# Mutating a nanobody against a VRR-NUC domain-containing protein

The starting design is a 122-residue nanobody that sets all three CDR loops against a VRR-NUC domain-containing protein from an uncultured Paraglaciecola species. Every structure and binding outcome described here is computed rather than measured. Numbering is sequential along each chain.

Target: MLTEAQEQKAVAQYLDYTGLLWCHVPNGGKRNKIIAANLKREGAKAGVPDILIFEPVHKFVGTAIELKIQKGGRLSEPQKEWLQALQDRNWCTRVCNGADYAIQVIKELYGV

Starting design: QVQLQESGGGLVQPGGSLRLSCSASGSNFRHYNFGWYRQALGKQRELVANITFLDKTDYIDSVKGRFTISRDNAKNMVYLQMNSLKPEDTAVYFCNAVNSAYEDSDDAIDYWGQGTQVTVSS

Co-folded model of the target and the binder:
């Protein structure tokens, strides 16, 4: 069973191969209190989806993917709020359990 | 946070047609996957047709070629056009909605309408 970081790396390798304009938003991980506080002051926000794809698709302006490990799990309230706000702004949004599923979703959306 | 209301059911002769409508209120209609389910007396509720937020459709074999699911994002409406109706199509028909972001997620919520009766006389 892959870790969240391993799942993210797998999707990143795939997305780099595709040539789509995308980025990872690193909202998790191990940080000391000083670094976390400074990132928040610099505009880091809890709950932003892990993957943002800046490519229009099927009349949506972009795609946001919240990546979970294959076992899944419930989203935090900030994560749900971000997905709702992005849908309100015409983003395609998906919660994907595992990198394989996320890659399938990206292929289905973009034909890559 | 979606409310669904079906209409268009009724009594029809075999070979006839009906168009069911599902009105969806709430935000983000274009982001939802919709389905029509039916439940005949004494039977389990079964999926009949679905349409995704990407407009992909699927049908059970017994209705292929006779039923057509469609959606109108501008009007927040989902439709089921039912042609060549048979007595075995008699059932209560339910509209279903799931936010596409949460498909196959632990946080998925199914929203249901109250149902509309379709009766095909023998």
């Amino acid at each position: 069973m892959l870790t969240e970081a391993q799942e993210q790396k797998a999707v990143a390798q795939y997305l780099d191969y595709t040539g789509l304009l995308w980025c990872h938003v690193p909202n998790g991980g191990k940080r000391n209190k000083i670094i976390a506080a400074n990132l928040k002051r610099e505009g880091a926000k809890a709950g932003v989806p892990d993957i943002l794809i800046f490519e229009p698709v099927h009349k949506f302006v972009g795609t946001a993917i919240e990546l979970k490990i294959q076992k899944g799990g419930r989203l935090s309230e900030p994560q749900k709020e971000w997905l709702q706000a992005l849908q309100d702004r015409n983003w395609c949004t998906r919660v994907c359990n595992g990198a394989d599923y996320a890659i399938q979703v990206i292929k289905e959306l973009y034909g890559v | 946070q979606v409310q669904l209301q079906e209409s268009g059911g009724g009594l029809v002769q075999p070979g006839g047609s009906l168009r069911l409508s599902c009105s969806a209120s709430g935000s983000n209609f274009r982001h939802y996957n919709f389905g029509w389910y039916r439940q005949a007396l004494g039977k389990q509720r079964e999926l009949v047709a679905n349409i995704t937020f990407l407009d992909k459709t699927d049908y059970i074999d017994s209705v292929k070629g006779r039923f057509t699911i469609s959606r109108d994002n501008a009007k927040n409406m989902v439709y089921l056009q039912m042609n060549s109706l048979k007595p075995e199509d008699t059932a209560v028909y339910f509209c279903n909605a799931v936010n596409s972001a949460y498909e196959d997620s632990d946080d998925a919520i199914d929203y249901w309408g109250q149902g509309t009766q379709v009766t095909v006389s023998s």

CDR1 meets target F60, Q87, D88 and N90. In CDR2, binder F53 and L54 cover a patch formed by target H58, F60, C92 and L109, while binder K56 pairs with target E108. CDR3 makes backbone hydrogen bonds to the target strand at R94 and V95, then reaches target R74 and K80 through binder D107. This is the first working design, and each variant is built from and compared with the working design of the moment.

## 1. L54H/S100G

With L54H/S100G, interaction with the target is predicted to be strongly disfavoured. Binder H54 still lies against target H58 and L109, and G100 keeps the backbone hydrogen bond to target R94. However, the pose shifts, and packing is lost between binder N28 and target Q87, and between binder Y102 and S105 and target V95. Histidine's polarity or glycine's flexibility may be responsible. Neither mutation is kept.

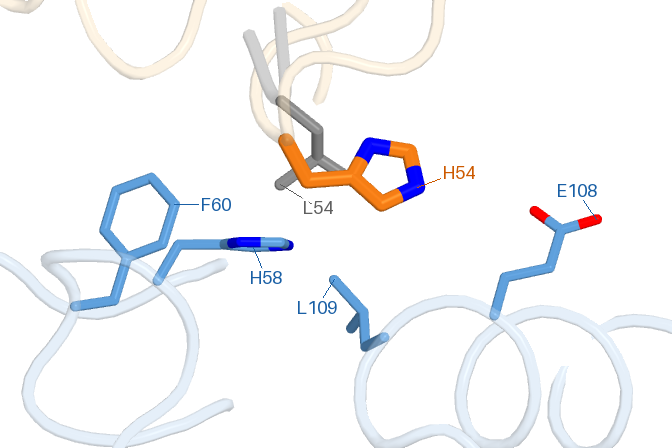
L54H beside target H58, F60, E108 and L109, with the old side chain gray, the new one orange and target residues blue. These views use one predicted model apiece and draw its polar contacts as dashes; the description keeps to bonds found in a majority of the models.

## 2. L54F/Y102W

L54F/Y102W modifies the binder, and its predicted affinity falls sharply. Binder F54 keeps leucine's partners and adds target E108. Binder W102 rests on target L75, abandoning the L83 and V95 surface that tyrosine covers. The larger indole may fit that surface poorly, although the two mutations cannot be separated. The working design stands.

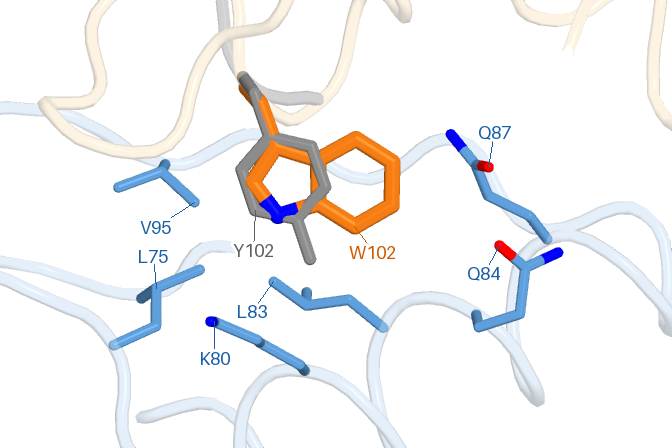
Y102W among target L75, L83, Q87 and V95.

## 3. N99S/A101F

According to the prediction, N99S/A101F makes the binder much worse at holding the target. In the working design, N99 hydrogen-bonds to target Q87, while A101 sits against target T93 and pairs its backbone with target V95. The variant has no reliable placement and is dropped. A phenyl ring may be too bulky where the backbones approach closely, and serine may fall short of target Q87.

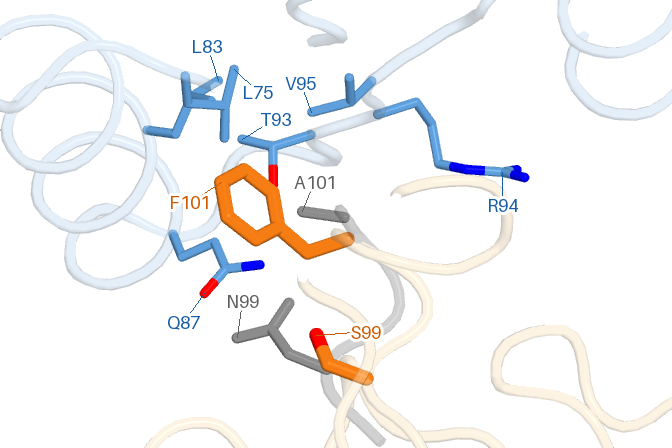
A101F and N99S near target Q87, T93, R94 and V95.

## 4. S27Y/S105W

S27Y/S105W is expected to give a far poorer binder than the working design. Binder S27 only grazes target Q84, and tyrosine finds no lasting partner. Binder W105 extends serine's contact with target V95 to K68, G73 and L75, but binder D106 loses target G73 and binder D107 stops packing against target R74. Tryptophan may gain its surface by displacing these neighbours. Both mutations are discarded.

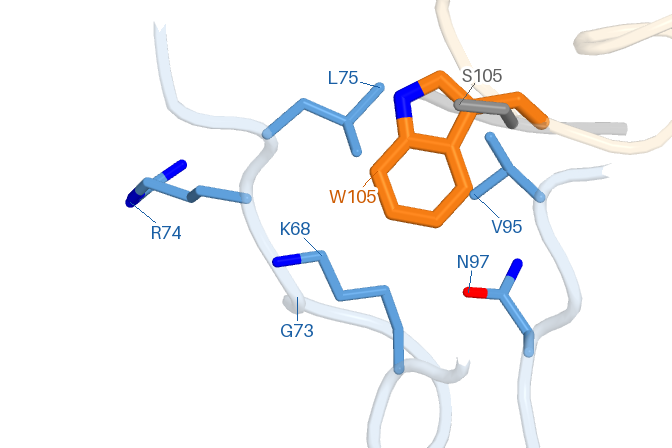
S105W with target K68, G73, R74, L75 and V95.

## 5. D104E/D107G

Per the model, D104E/D107G probably lowers affinity. Binder E104 trades a hydrogen bond to target Y101 for packing on that ring and a backbone bond to target N97. Binder G107 loses aspartate's salt bridges to target R74 and K80 and its bond to the target L75 backbone, while binder D106 releases target G73. Removing an acid from this basic patch is a plausible cause. The working design is unchanged.

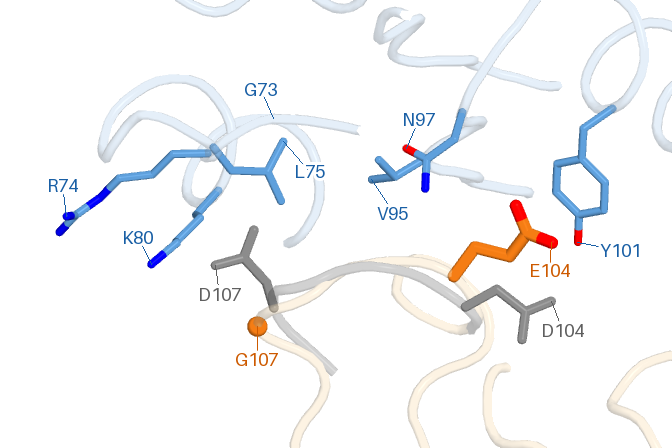
D107G and D104E with target R74, L75, K80, N97 and Y101.

## 6. N99D/A101I

Under N99D/A101I, the modelled interaction is heavily disfavoured. The variant cannot be placed with confidence and is set aside. Aspartate lacks the amide that binder N99 offers target Q87, and branched isoleucine may crowd the pairing of binder A101 with target V95. As in variant 3, both positions change together, so either could be responsible.

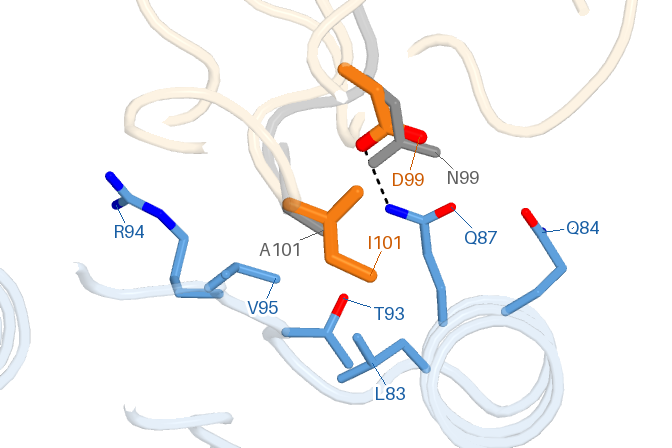
A101I and N99D beside target Q87, T93, R94 and V95.

## 7. K56R/S100P

When K56R/S100P is introduced, computed affinity drops steeply. No dependable pose emerges, and neither mutation is retained. Arginine preserves the charge that binder K56 presents to target E108. Proline, however, restricts the backbone and removes its amide hydrogen where binder S100 bonds to target R94, making it the likelier, though unproven, cause.

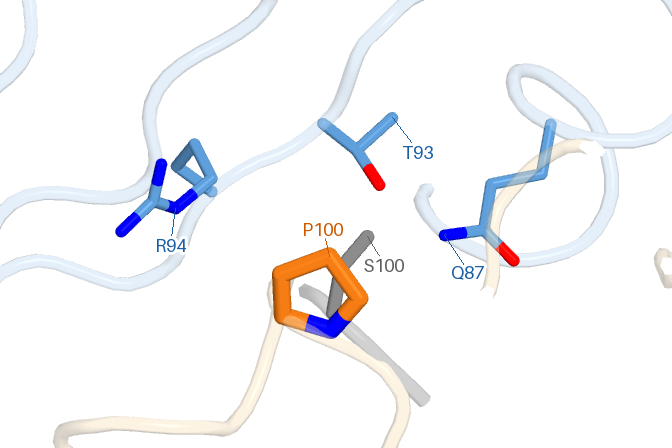
S100P near target Q87, T93 and R94.

## 8. F53Y/I109V

The prediction is that F53Y/I109V leaves the binder about as good at holding the target. Binder Y53 keeps phenylalanine's packing against target F60 and C92 and adds a hydrogen bond to target R94. Binder position 109 makes no persistent contact with either side chain. The added bond brings no evident net benefit in this pairing, and the working design stays.

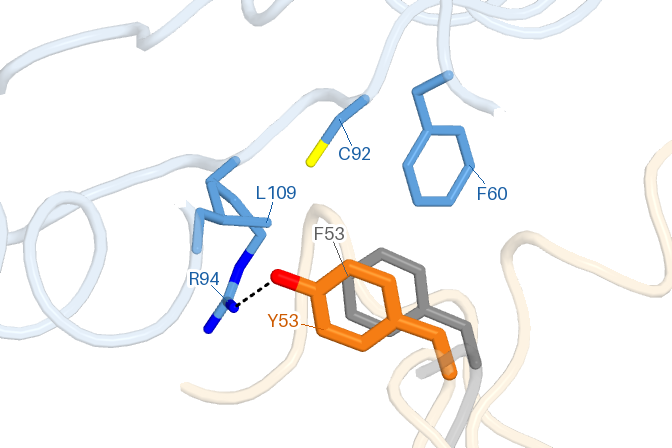
F53Y with target F60, C92, R94 and L109.

## 9. R30Q/F53Y

R30Q/F53Y is expected to yield a better binder than the working design. Binder Q30 hydrogen-bonds to target N90, as arginine does. Binder Y53 again bonds to target R94, and its packing now extends beyond target F60 and C92 to R94 and L109. Binder H31 and L54 gain contact with target N90 and E108, respectively.

Tyrosine seems suited to a hydrophobic patch with a polar edge, but it also appears in the neutral variant 8, so the accompanying mutation probably matters. Both mutations enter the working design.

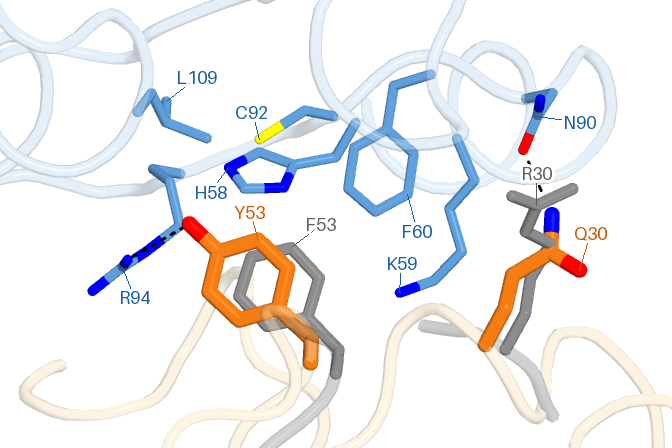
F53Y and R30Q with target F60, N90, C92, R94 and L109.

## 10. Y53G/D107G

The model indicates that Y53G/D107G probably lowers affinity a great deal. Binder G53 merely brushes target H58 and F60, giving up the ring's packing and the bond to target R94. Binder G107 again forfeits the salt bridges to target R74 and K80. New contacts between binder D55 and target H58 apparently cannot compensate, and the variant is discarded.

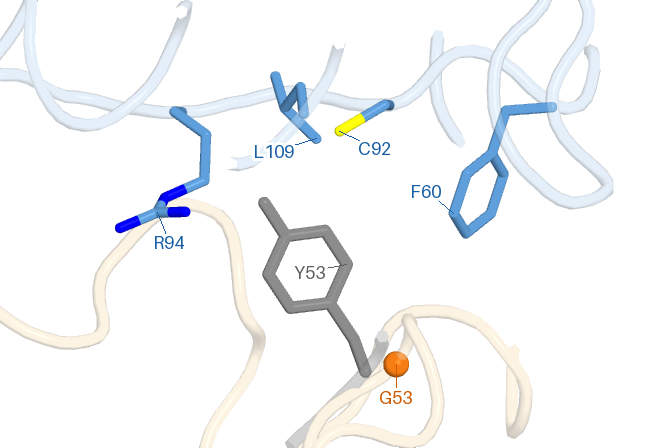
Y53G beside target F60, C92, R94 and L109.

## 11. Y53P/N99G

In the Y53P/N99G variant, binding is predicted to be greatly disfavoured. The mutations remove the ring that covers target F60 and C92 and the amide that bonds to target Q87. Either loss, or altered loop geometry, could matter, but the pose is too uncertain to tell. Neither is carried forward.

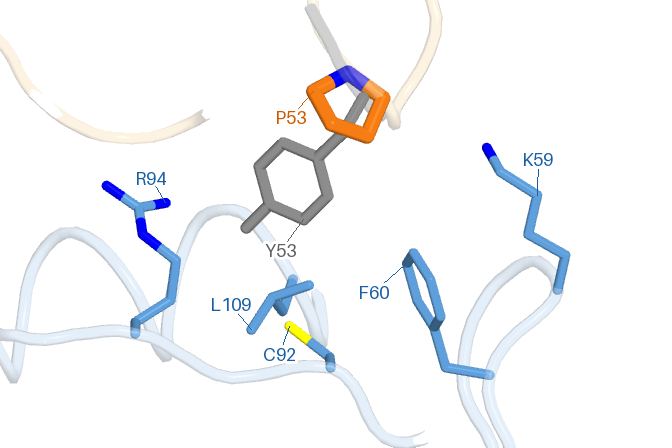
Y53P laid onto the earlier design's pose, with target F60, C92, R94 and L109.

## 12. D55W/D107W

D55W/D107W alters the binder, and its predicted affinity falls. Binder D55 just skims target K59, and tryptophan there makes no stable contact. Binder W107 lies against target G73, R74, L75 and V95 but lacks aspartate's salt bridges, and binder residues 104 to 106 each lose a contact. Aromatic bulk seems an inadequate substitute for charge here. The working design is retained.

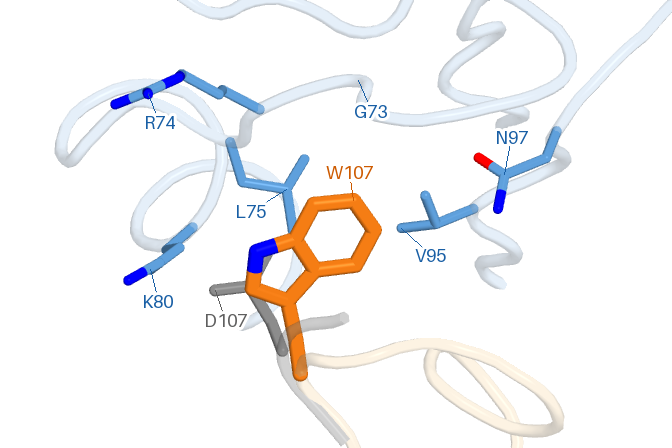
D107W among target G73, R74, L75, K80 and V95.

## 13. N99D/Y102I

According to the prediction, N99D/Y102I leaves the binder far less able to hold the target. No trustworthy arrangement is found, and the pair is dropped. Isoleucine may fail to span target L83 and V95 as binder Y102 does, and aspartate may partner target Q87 poorly. Every replacement of binder N99 so far fares badly, though always alongside another mutation.

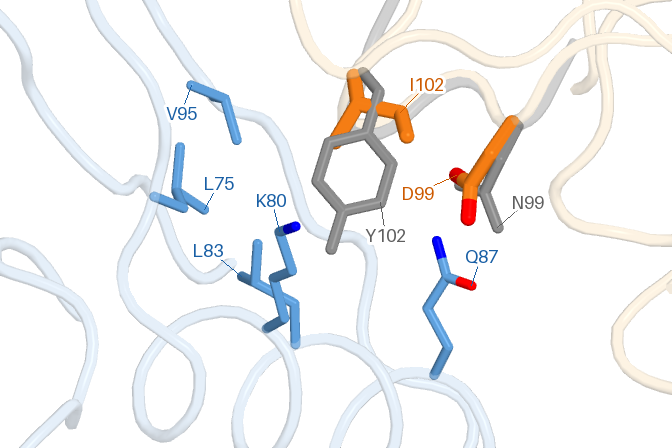
Y102I and N99D overlaid on the earlier design's pose, near target L83, Q87 and V95.

## 14. S100I/D107E

With S100I/D107E, the nanobody is expected to be a much poorer binder than the working design. Binder I100 keeps the backbone bond to target R94 and adds packing there. Binder E107 still pairs with target K80 and touches L75, but loses the salt bridge to target R74 and the bond to the L75 backbone. This suggests that the acid's length matters as well as its charge, although isoleucine may share the cost. Neither is kept.

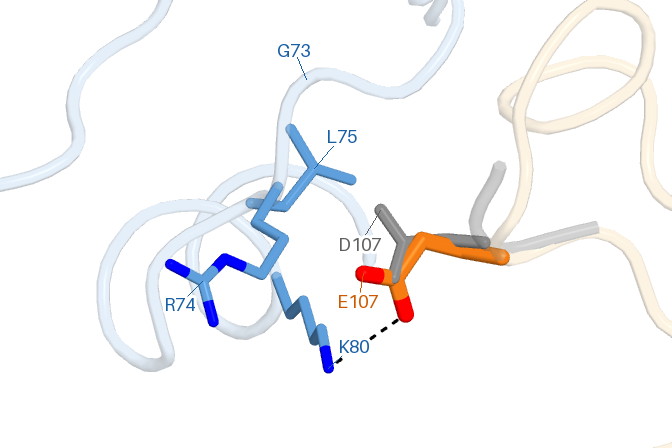
D107E with target G73, R74, L75 and K80.

## 15. Y53K/L54Y

Per the model, Y53K/L54Y probably weakens affinity severely. The variant finds no convincing pose and is set aside. Lysine would put a positive charge beside target R94, where binder Y53 covers a largely hydrophobic surface. Tyrosine may also be too large for the place of binder L54 among target H58, E108 and L109.

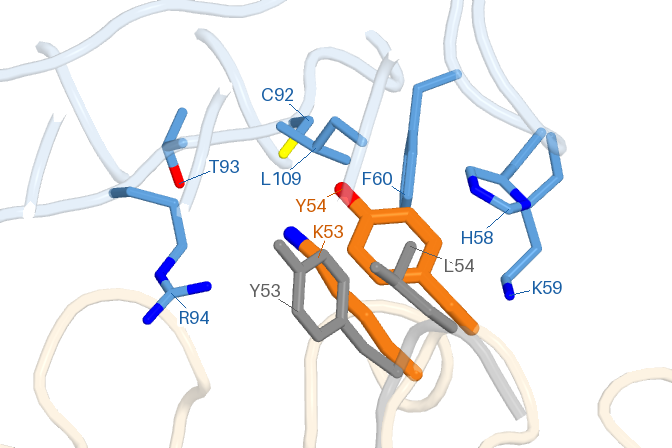
Y53K and L54Y laid onto the earlier design's pose, with target H58, F60, R94 and L109.

## 16. D58K/D104N

Under D58K/D104N, interaction with the target is predicted to be favoured. Binder position 58 has no consistent partner before or after. Binder N104 keeps the backbone bond to target N97 and the packing on target Y101 seen in the working design, but loses the hydrogen bond to that tyrosine. Binder E103 gains packing against target R94. These small changes do not clearly explain the gain, and reduced negative charge may contribute. Both mutations join the working design.

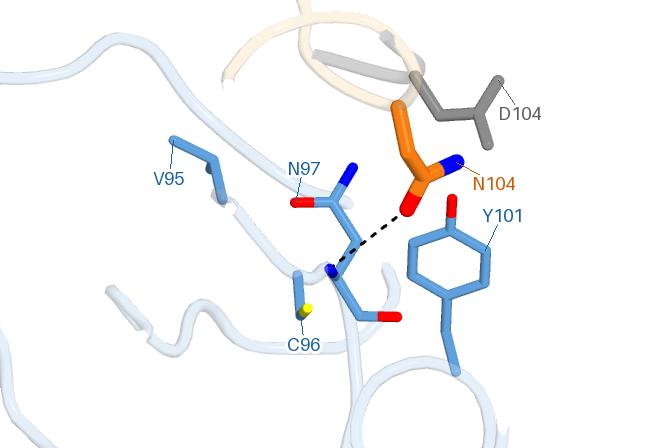
D104N near target V95, C96, N97 and Y101.

## 17. T52S/A108R

T52S/A108R modifies the binder, and its computed affinity rises. Neither position engages the target steadily before or after mutation, and binder E103 loses its packing against target R94. The contacts therefore do not explain the result, which might reflect loop conformation or longer-range electrostatics. Both mutations are carried forward.

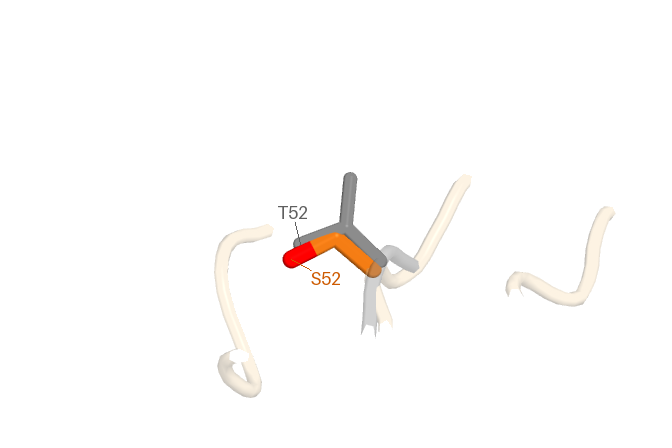
T52S, with no target residue close enough to be drawn.

## The final design

The best design overall is variant 17, which carries R30Q/T52S/F53Y/D58K/D104N/A108R. It is predicted to bind far better than the starting design, and its interface is modelled with confidence.

Final design: QVQLQESGGGLVQPGGSLRLSCSASGSNFQHYNFGWYRQALGKQRELVANISYLDKTKYIDSVKGRFTISRDNAKNMVYLQMNSLKPEDTAVYFCNAVNSAYENSDDRIDYWGQGTQVTVSS

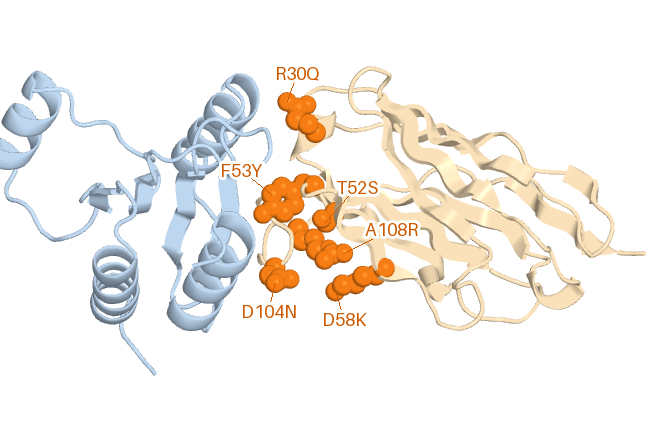
The whole final complex, with the target pale blue, the binder pale orange and side chains that differ from the start as orange spheres.

## What this target wants from a binder

Because mutations come in pairs, preferences at single positions are inferences. In CDR3, the predictions favour keeping the residues that follow the target strand: an amide at 99 for target Q87, serine at 100 for the backbone bond to target R94, a small alanine at 101 against target T93 and V95, and tyrosine at 102 over target L83 and V95. Binder E103 supplies an acid for target R94, and a small residue at 105 appears to leave room for binder D106 to reach target G73. Binder position 107 is best served by aspartate, which bridges target R74 and K80 as glycine, tryptophan and glutamate do not.

In CDR2, the predictions favour an aromatic ring at 53 over target F60 and C92, with tyrosine also bonding to target R94. Leucine at 54 suits target H58 and L109, and lysine at 56 pairs with target E108. In CDR1, N28 and H31 hold the region around target Q87, though neither is varied.

The predicted gains come with modest substitutions at the interface and changes outside direct contact. Variants that put glycine or proline at contact positions, or bulkier side chains at binder positions 54, 100 to 102 or 105, are consistently predicted to bind less well, even when the new side chain touches more of the target.